Changing a nanobody against a DUF4440 protein, step by step

The target is a DUF4440 domain-containing protein from Xanthomonadales: MTTRAEILELERAFWQAMVDQQPTKAAALLPEKASMVSMYGVHHFSPAEYVAMAEQGTARVTGFSFSDEEVFFPIDDVAILTYKVRQNFEVDGKPQEMICFDSTTWAKRDGKWLAAAHTETPAQQGKPA

The starting nanobody, numbered sequentially along its chain, is: QVQLVESGGGLVQAGGSLRLSCAASGFLISYADTRWYRQAPGKEREWVAAIPIGSPKTYYADSVKGRFTISRDNAKNTVYLQMNSLKPEDTAVYYCNVVLKIGRGLSADYWGQGTQVTVSA

The two are predicted to dock like this:
Amino acid sequence: MTTRAEILELERAFWQAMVDQQPTKAAALLPEKASMVSMYGVHHFSPAEYVAMAEQGTARVTGFSFSDEEVFFPIDDVAILTYKVRQNFEVDGKPQEMICFDSTTWAKRDGKWLAAAHTETPAQQGKPA
Amino acid sequence: QVQLVESGGGLVQAGGSLRLSCAASGFLISYADTRWYRQAPGKEREWVAAIPIGSPKTYYADSVKGRFTISRDNAKNTVYLQMNSLKPEDTAVYYCNVVLKIGRGLSADYWGQGTQVTVSA
Repeated sequence: MTTRAEILELERAFWQAMVDQQPTKAAALLPEKASMVSMYGVHHFSPAEYVAMAEQGTARVTGFSFSDEEVFFPIDDVAILTYKVRQNFEVDGKPQEMICFDSTTWAKRDGKWLAAAHTETPAQQGKPA
Repeated sequence: QVQLVESGGGLVQAGGSLRLSCAASGFLISYADTRWYRQAPGKEREWVAAIPIGSPKTYYADSVKGRFTISRDNAKNTVYLQMNSLKPEDTAVYYCNVVLKIGRGLSADYWGQGTQVTVSA
């Protein structure tokens, strides 16, 4: 039986692969069709498409910290993880920080957990300081 | 669909001023890292100024510090480049560029078509 801690470890592994600039390692955790939903729309991709997209982007995640983590198993082979993330990233070498609310749906297929769907929403929206 | 439209270029004498606009559609400029680049004939494209995602901080190339100001108007979904004390070496096509942080380690870059600035002696 997969535990809450194991799902969190998989999610951290995805984020660490982003920090390490190893999109192939992150893509190894994806099924043949994965989704990302954010304020910029809906994106679907295969592992190969994920790698190509990650290599073309200029924003680079440099650190992360999770809080308020919750894991639900609505059925044995599906885990829903929700959390708040403080992430550090760079655009053109200039550091920035962003707090988001994220979810990942992990699904088990052939004994392997894969990140089927991810959502990310900025915690502070639309208002300048 | 994401679109960037630059405007405000033209012919101006040395010492003059111009304000460039980069009007965005298909996304909120407040959630984009926005930069201005320029390219003079026969030269490589060079970075000029930046205004990061959700930040009041602005950054400038040494060649334009004190003369150029980048700003963001979220209500008009537009980024500006105010260019003062223009010099002939500022002559170039100016490009607006945005970086959208999609999430999951993904981002996307978009470029406008550019606006010509010509500074005569």

Every structure and binding outcome here is computed, not measured, and reflects how a structure prediction model judges the interface.

The first step, Ile102Ala in CDR3, scores level with the starting design, which remains the current lead. Ile102 rests against target His43 and makes a backbone hydrogen bond to Ser38, whereas alanine only grazes this patch. The salt bridge from binder Lys101 to target Glu120 also disappears, so these contacts seem dispensable here.

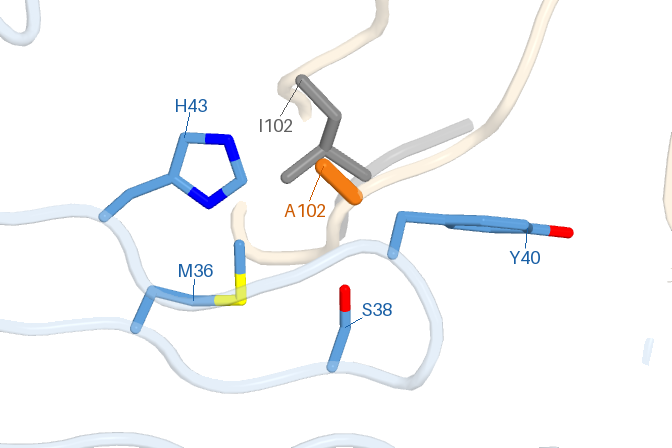
Ile102Ala, with the old side chain gray, the new one orange, and target Met36, Ser38, Tyr40 and His43 blue. Only one of the repeated predictions is pictured each time, with dashes for its possible hydrogen bonds; the text follows the consensus of the predictions, so the two can differ.

Arg104Ser and Leu106Thr, both in CDR3, together come out far behind in the prediction. Arg104 forms a salt bridge with target Glu11 and lies against Phe14, Met36 and His118, while Leu106 meets target Phe45, Tyr50, Met53 and Ala54. The model cannot place the variant reliably. Short polar side chains probably suit this largely hydrophobic surface poorly.

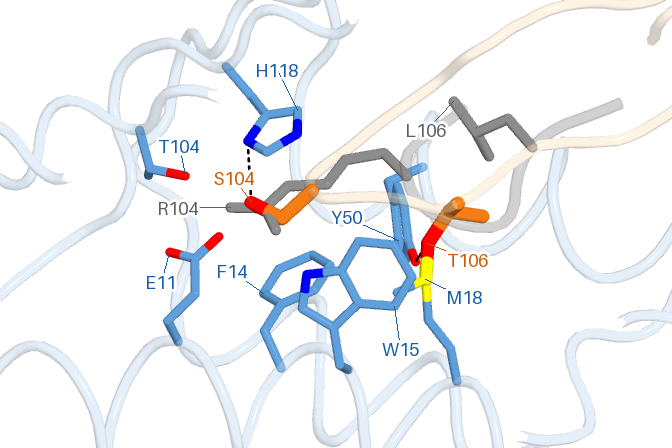
Arg104Ser and Leu106Thr, with target Glu11, Phe14, Tyr50 and His118.

Lys101Pro in CDR3 scores above the starting design and becomes the current lead. Lysine touches target Phe89, with a hydrogen bond to Gln87 and a salt bridge to Glu120. Proline gives up both polar links and sits against target Tyr40 and Phe89. Its compact ring may suit these aromatic neighbors and stiffen the loop.

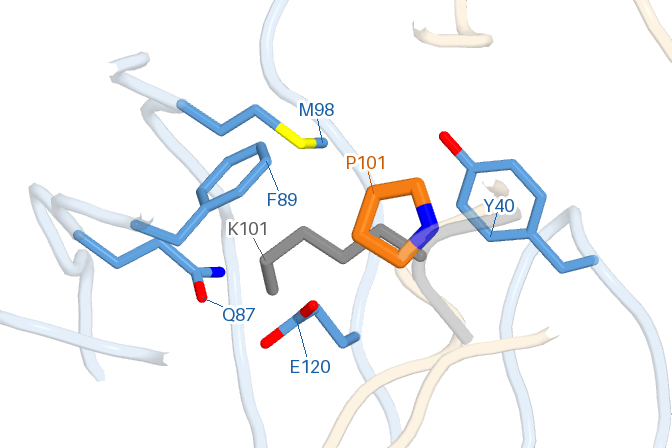
Lys101Pro, with target Tyr40, Gln87, Phe89 and Glu120.

With Gly103His and Ser107Asp in CDR3, the design is far inferior to the current lead by the score. Glycine hardly reaches the target, while histidine presses on its Met36, Val37, Ser38, His118 and Glu120. Aspartate preserves serine's hydrogen bonds to the backbone of target Thr58 and Ala59, but binder Leu106 loses target Phe45. Crowding or a partly buried charge could outweigh the added contacts.

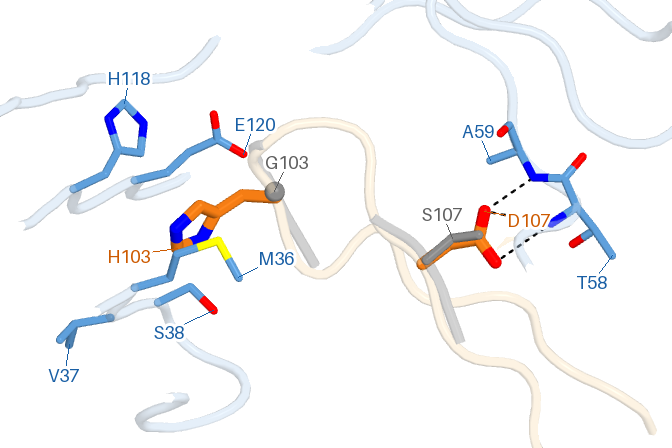
Gly103His and Ser107Asp, with target Met36, Thr58, Ala59 and Glu120.

Pairing Tyr59Phe in CDR2 with Leu106Pro in CDR3 makes the nanobody much less likely to bind, by the model. In the current lead, Tyr59 leans on target Lys94, and Leu106 covers the patch around target Tyr50. No dependable arrangement emerges for the variant. Proline might distort CDR3, though the missing tyrosine hydroxyl could also matter.

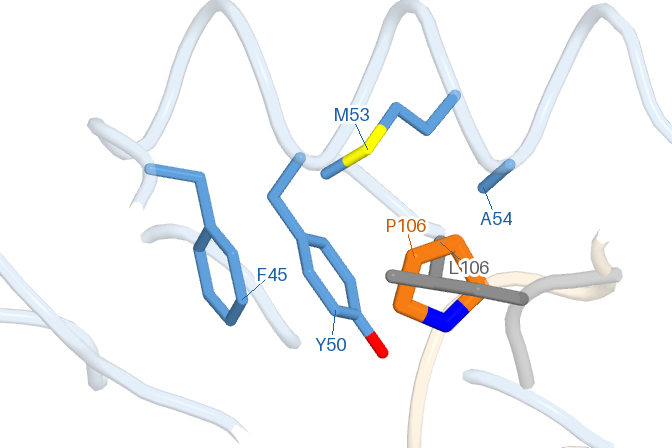
Leu106Pro, with target Phe45, Tyr50, Met53 and Ala54.

Asp33Val in CDR1 and Arg104Leu in CDR3 come out ahead in the prediction, and both join the current lead. Valine keeps aspartate's contacts with target Val91 and Gln96 but drops the hydrogen bond to Gln96. Leucine retains target Phe14, Met36 and His118 and the backbone bond to Tyr50, without arginine's salt bridge or side-chain hydrogen bonds. Shedding charges may make these surfaces easier to bury, but the gain belongs to the pair.

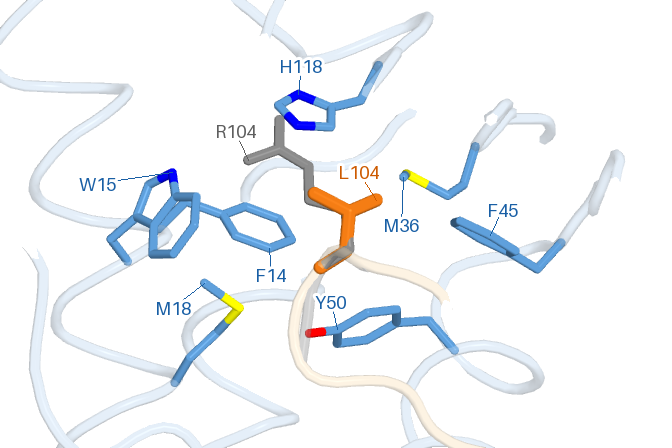
Arg104Leu, with target Phe14, Met36, Tyr50 and His118.

Ile102Met with Leu106Tyr, both in CDR3, scores below the current lead. Methionine keeps target His43 and adds Tyr40, but loses the backbone bond to Ser38. Tyrosine holds target Met53 and Ala54 while losing Tyr50, perhaps because its ring fits less well than leucine. Binder Tyr31 also stops packing against target Tyr40.

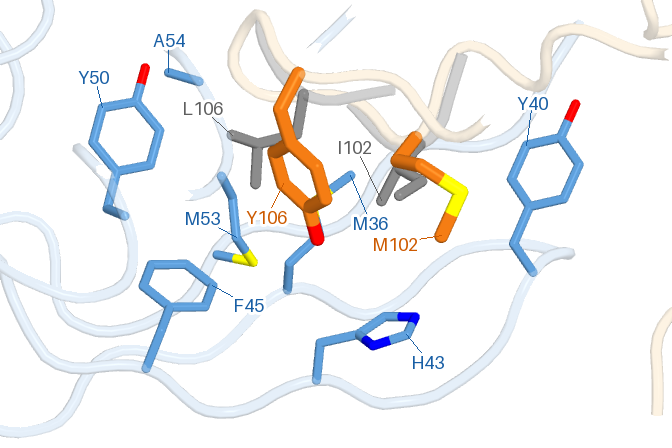
Ile102Met and Leu106Tyr, with target Tyr40, His43, Tyr50 and Met53.

Next, Leu104Asn and Leu106Asp in CDR3 leave the design far behind in the prediction. The leucines cover a surface that includes target Phe14, Met36, Tyr50 and Met53, and without them the model finds no convincing placement. As with serine and threonine earlier, small polar groups appear to be poor replacements.

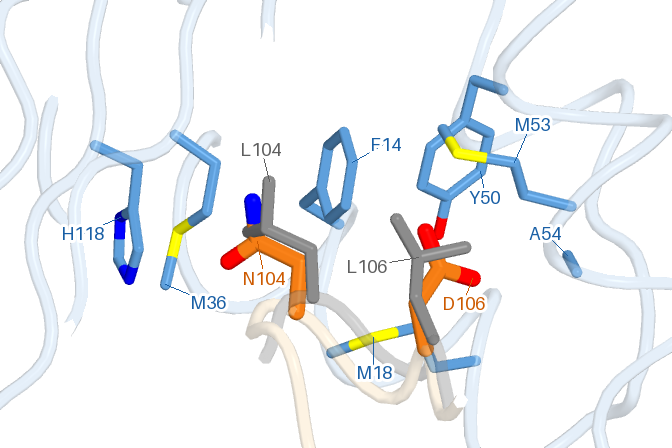
Leu104Asn and Leu106Asp, with target Phe14, Met36, Tyr50 and Met53.

The combination of Arg35Glu in CDR1 and Ile53Arg in CDR2 is greatly inferior by the score. Arg35 forms a salt bridge with target Asp92, so glutamate puts like charges close together. Arg53 keeps isoleucine's contact with target Met98 but loses the backbone bond to Gln96. Repulsion is a plausible cause, although either substitution may contribute.

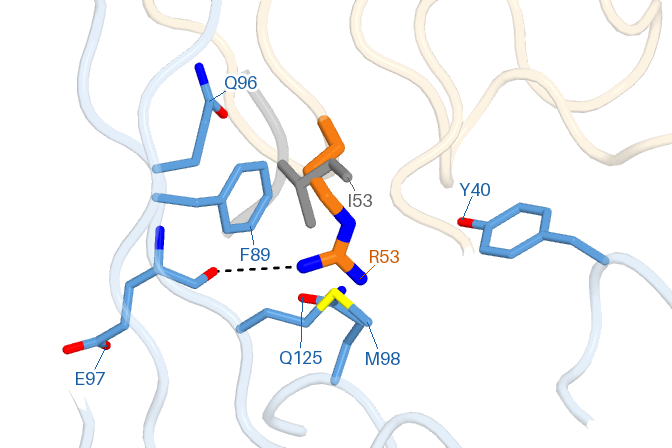
Ile53Arg, with target Phe89, Gln96 and Met98.

Leu100Val and Leu104Arg in CDR3 roughly tie with the current lead in the prediction and are not kept. Valine touches target Tyr40 as leucine does. Arginine keeps the packing around target Phe14 and restores the salt bridge to Glu11, while binder Tyr31 loses its packing against target Tyr40. The shared packing at binder position 104 may matter more than charge.

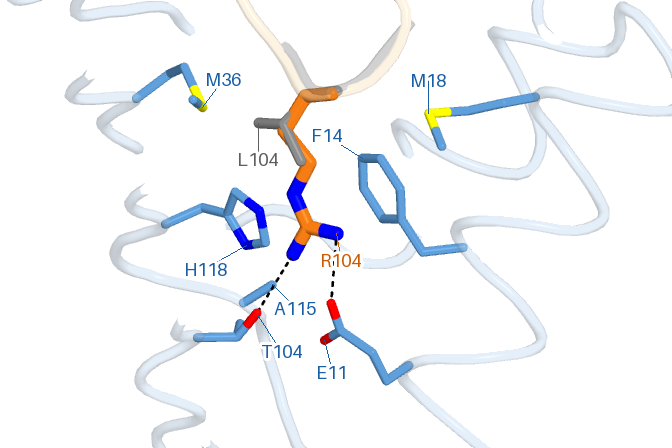
Leu104Arg, with target Glu11, Phe14, Met36 and His118.

Ile53Val in CDR2 leaves the score essentially unchanged, so the current lead stands. Valine preserves the contact with target Met98 and the backbone bond to Gln96, and adds Phe89. Either branched hydrophobic residue appears to fit.

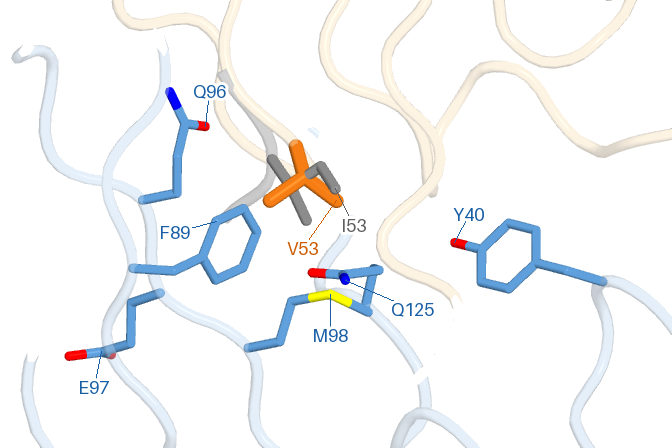
Ile53Val, with target Phe89, Gln96 and Met98.

Combining Pro52Asn with Ile53Val in CDR2 is superior by the score, and both enter the current lead. Proline only brushes target Pro95 and Gln96, whereas asparagine hydrogen bonds to Gln96 and to the backbone of Pro95. Valine repeats its contacts from the previous step. Since it is neutral alone, the gain probably comes from asparagine's new bonds.

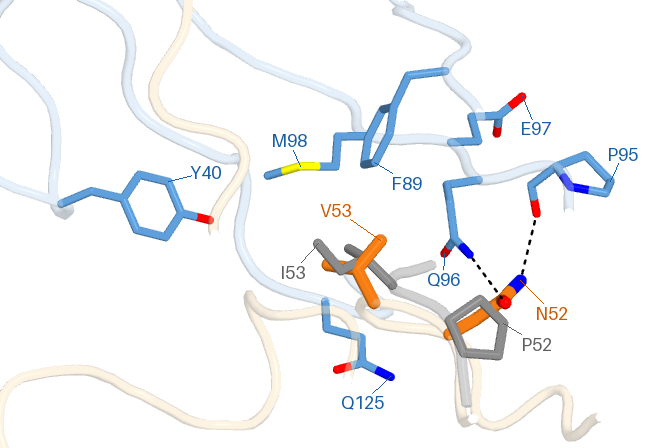
Pro52Asn and Ile53Val, with target Phe89, Pro95, Gln96 and Met98.

With Ser30Glu in CDR1, the nanobody is about as likely to bind as before, by the model, and the substitution is set aside. Both residues merely skim target Gln125, suggesting a peripheral position. Binder Leu106 regains target Phe45 without evident benefit.

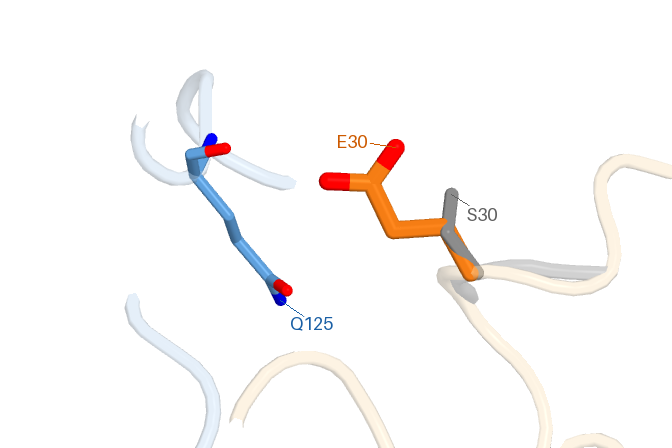
Ser30Glu, with target Gln125.

Val99Leu and Pro101Leu in CDR3 score far below the current lead. Leu99 keeps target Val91 but trades Thr58 for Ala59, and Leu101 keeps target Phe89 and Met98 but loses Tyr40. Binder Val53 and Ser107 lose their packing against target Phe89 and Ala59, respectively. Extra bulk or the loss of proline's rigidity may shift the loops.

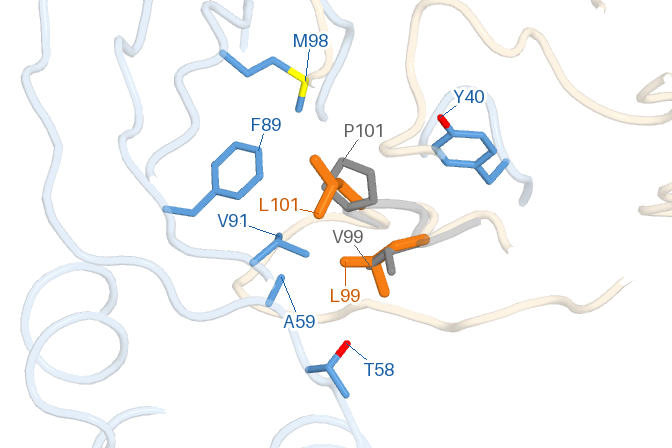
Val99Leu and Pro101Leu, with target Tyr40, Thr58, Phe89 and Val91.

Arg35His in CDR1 and Tyr59Gln in CDR2 make binding much less likely, by the model. Histidine still touches target Val91 but forfeits the salt bridge to Asp92, while glutamine preserves the contact with target Lys94. A new hydrogen bond from binder Tyr37 to target Asp92 apparently fails to compensate, and binder Val53 and Val99 also lose some packing.

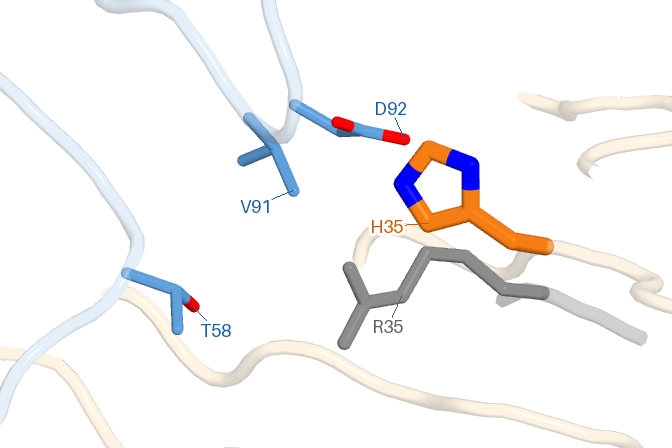
Arg35His, with target Thr58, Val91 and Asp92.

Leu100Phe in CDR3 comes out behind the current lead in the prediction. Both side chains meet target Tyr40, but binder Pro101 now loses that contact, and binder Asp109 loses its hydrogen bond to target Thr58. The larger ring may displace its neighbors, even though binder Ile102 and Leu104 gain contacts.

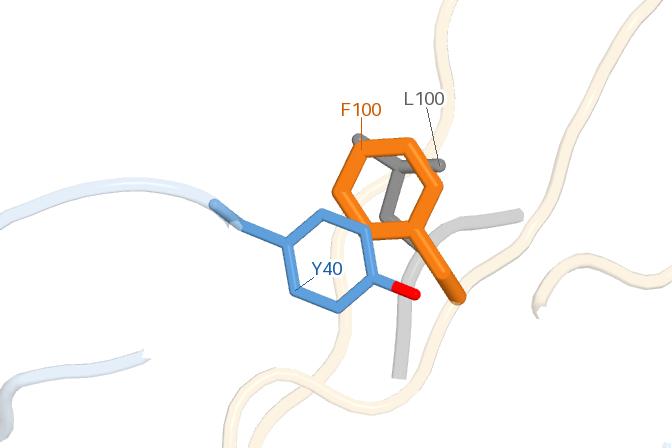
Leu100Phe, with target Tyr40.

Ser30Glu in CDR1 with Ile102Leu in CDR3 scores on a par with the current lead, and neither is kept. Glutamate finds no stable partner where serine skims target Gln125. Leucine retains the backbone bond to target Ser38 and the contact with His43, and adds Tyr40. Both positions seem tolerant.

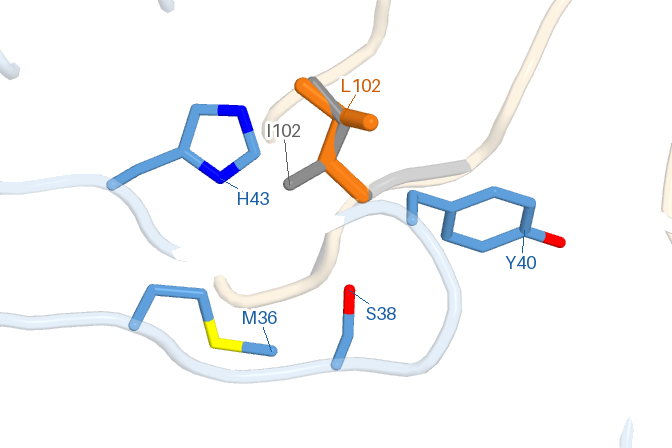
Ile102Leu, with target Met36, Ser38, Tyr40 and His43.

The best design overall carries Asp33Val, Pro52Asn, Ile53Val, Lys101Pro and Arg104Leu. It scores far above the start, with a confidently predicted interface.

Its sequence is: QVQLVESGGGLVQAGGSLRLSCAASGFLISYAVTRWYRQAPGKEREWVAAINVGSPKTYYADSVKGRFTISRDNAKNTVYLQMNSLKPEDTAVYYCNVVLPIGLGLSADYWGQGTQVTVSA

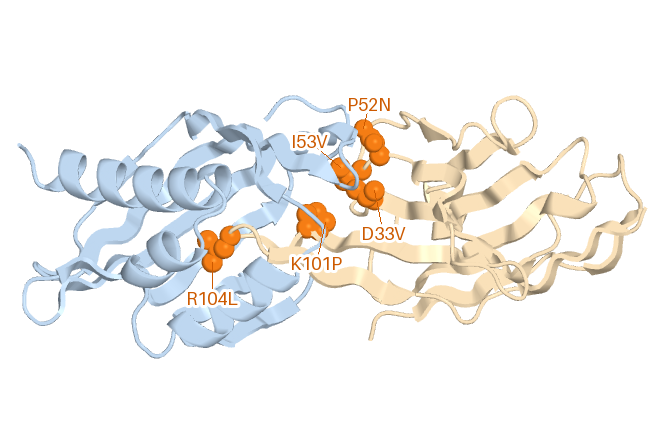
The whole final complex, with the target pale blue, the binder pale orange and side chains that differ from the start as orange spheres.

Against this target, the predictions favor a largely hydrophobic CDR3 with side chains of moderate size. Binder Leu104 covers target Phe14, Met36 and His118, where arginine also seems acceptable, and binder Leu106 covers target Tyr50, Met53 and Ala54. Proline is preferred at binder position 101, against target Tyr40 and Phe89, preceded by Val99 and an aliphatic residue at 100.

In the other loops, they favor small hydrophobic residues at binder positions 33 and 53 beside well-placed polar ones: Asn52 bonding to target Pro95 and Gln96, and Arg35 pairing with target Asp92. Binder positions 30 and 102 allow some variation.

The predictions disfavor phenylalanine at binder position 100. On the less certain evidence of paired substitutions, they also argue against short polar residues at 104 and 106, proline or tyrosine at 106, added bulk at 99, 101 or 103, and removing the positive charge at 35.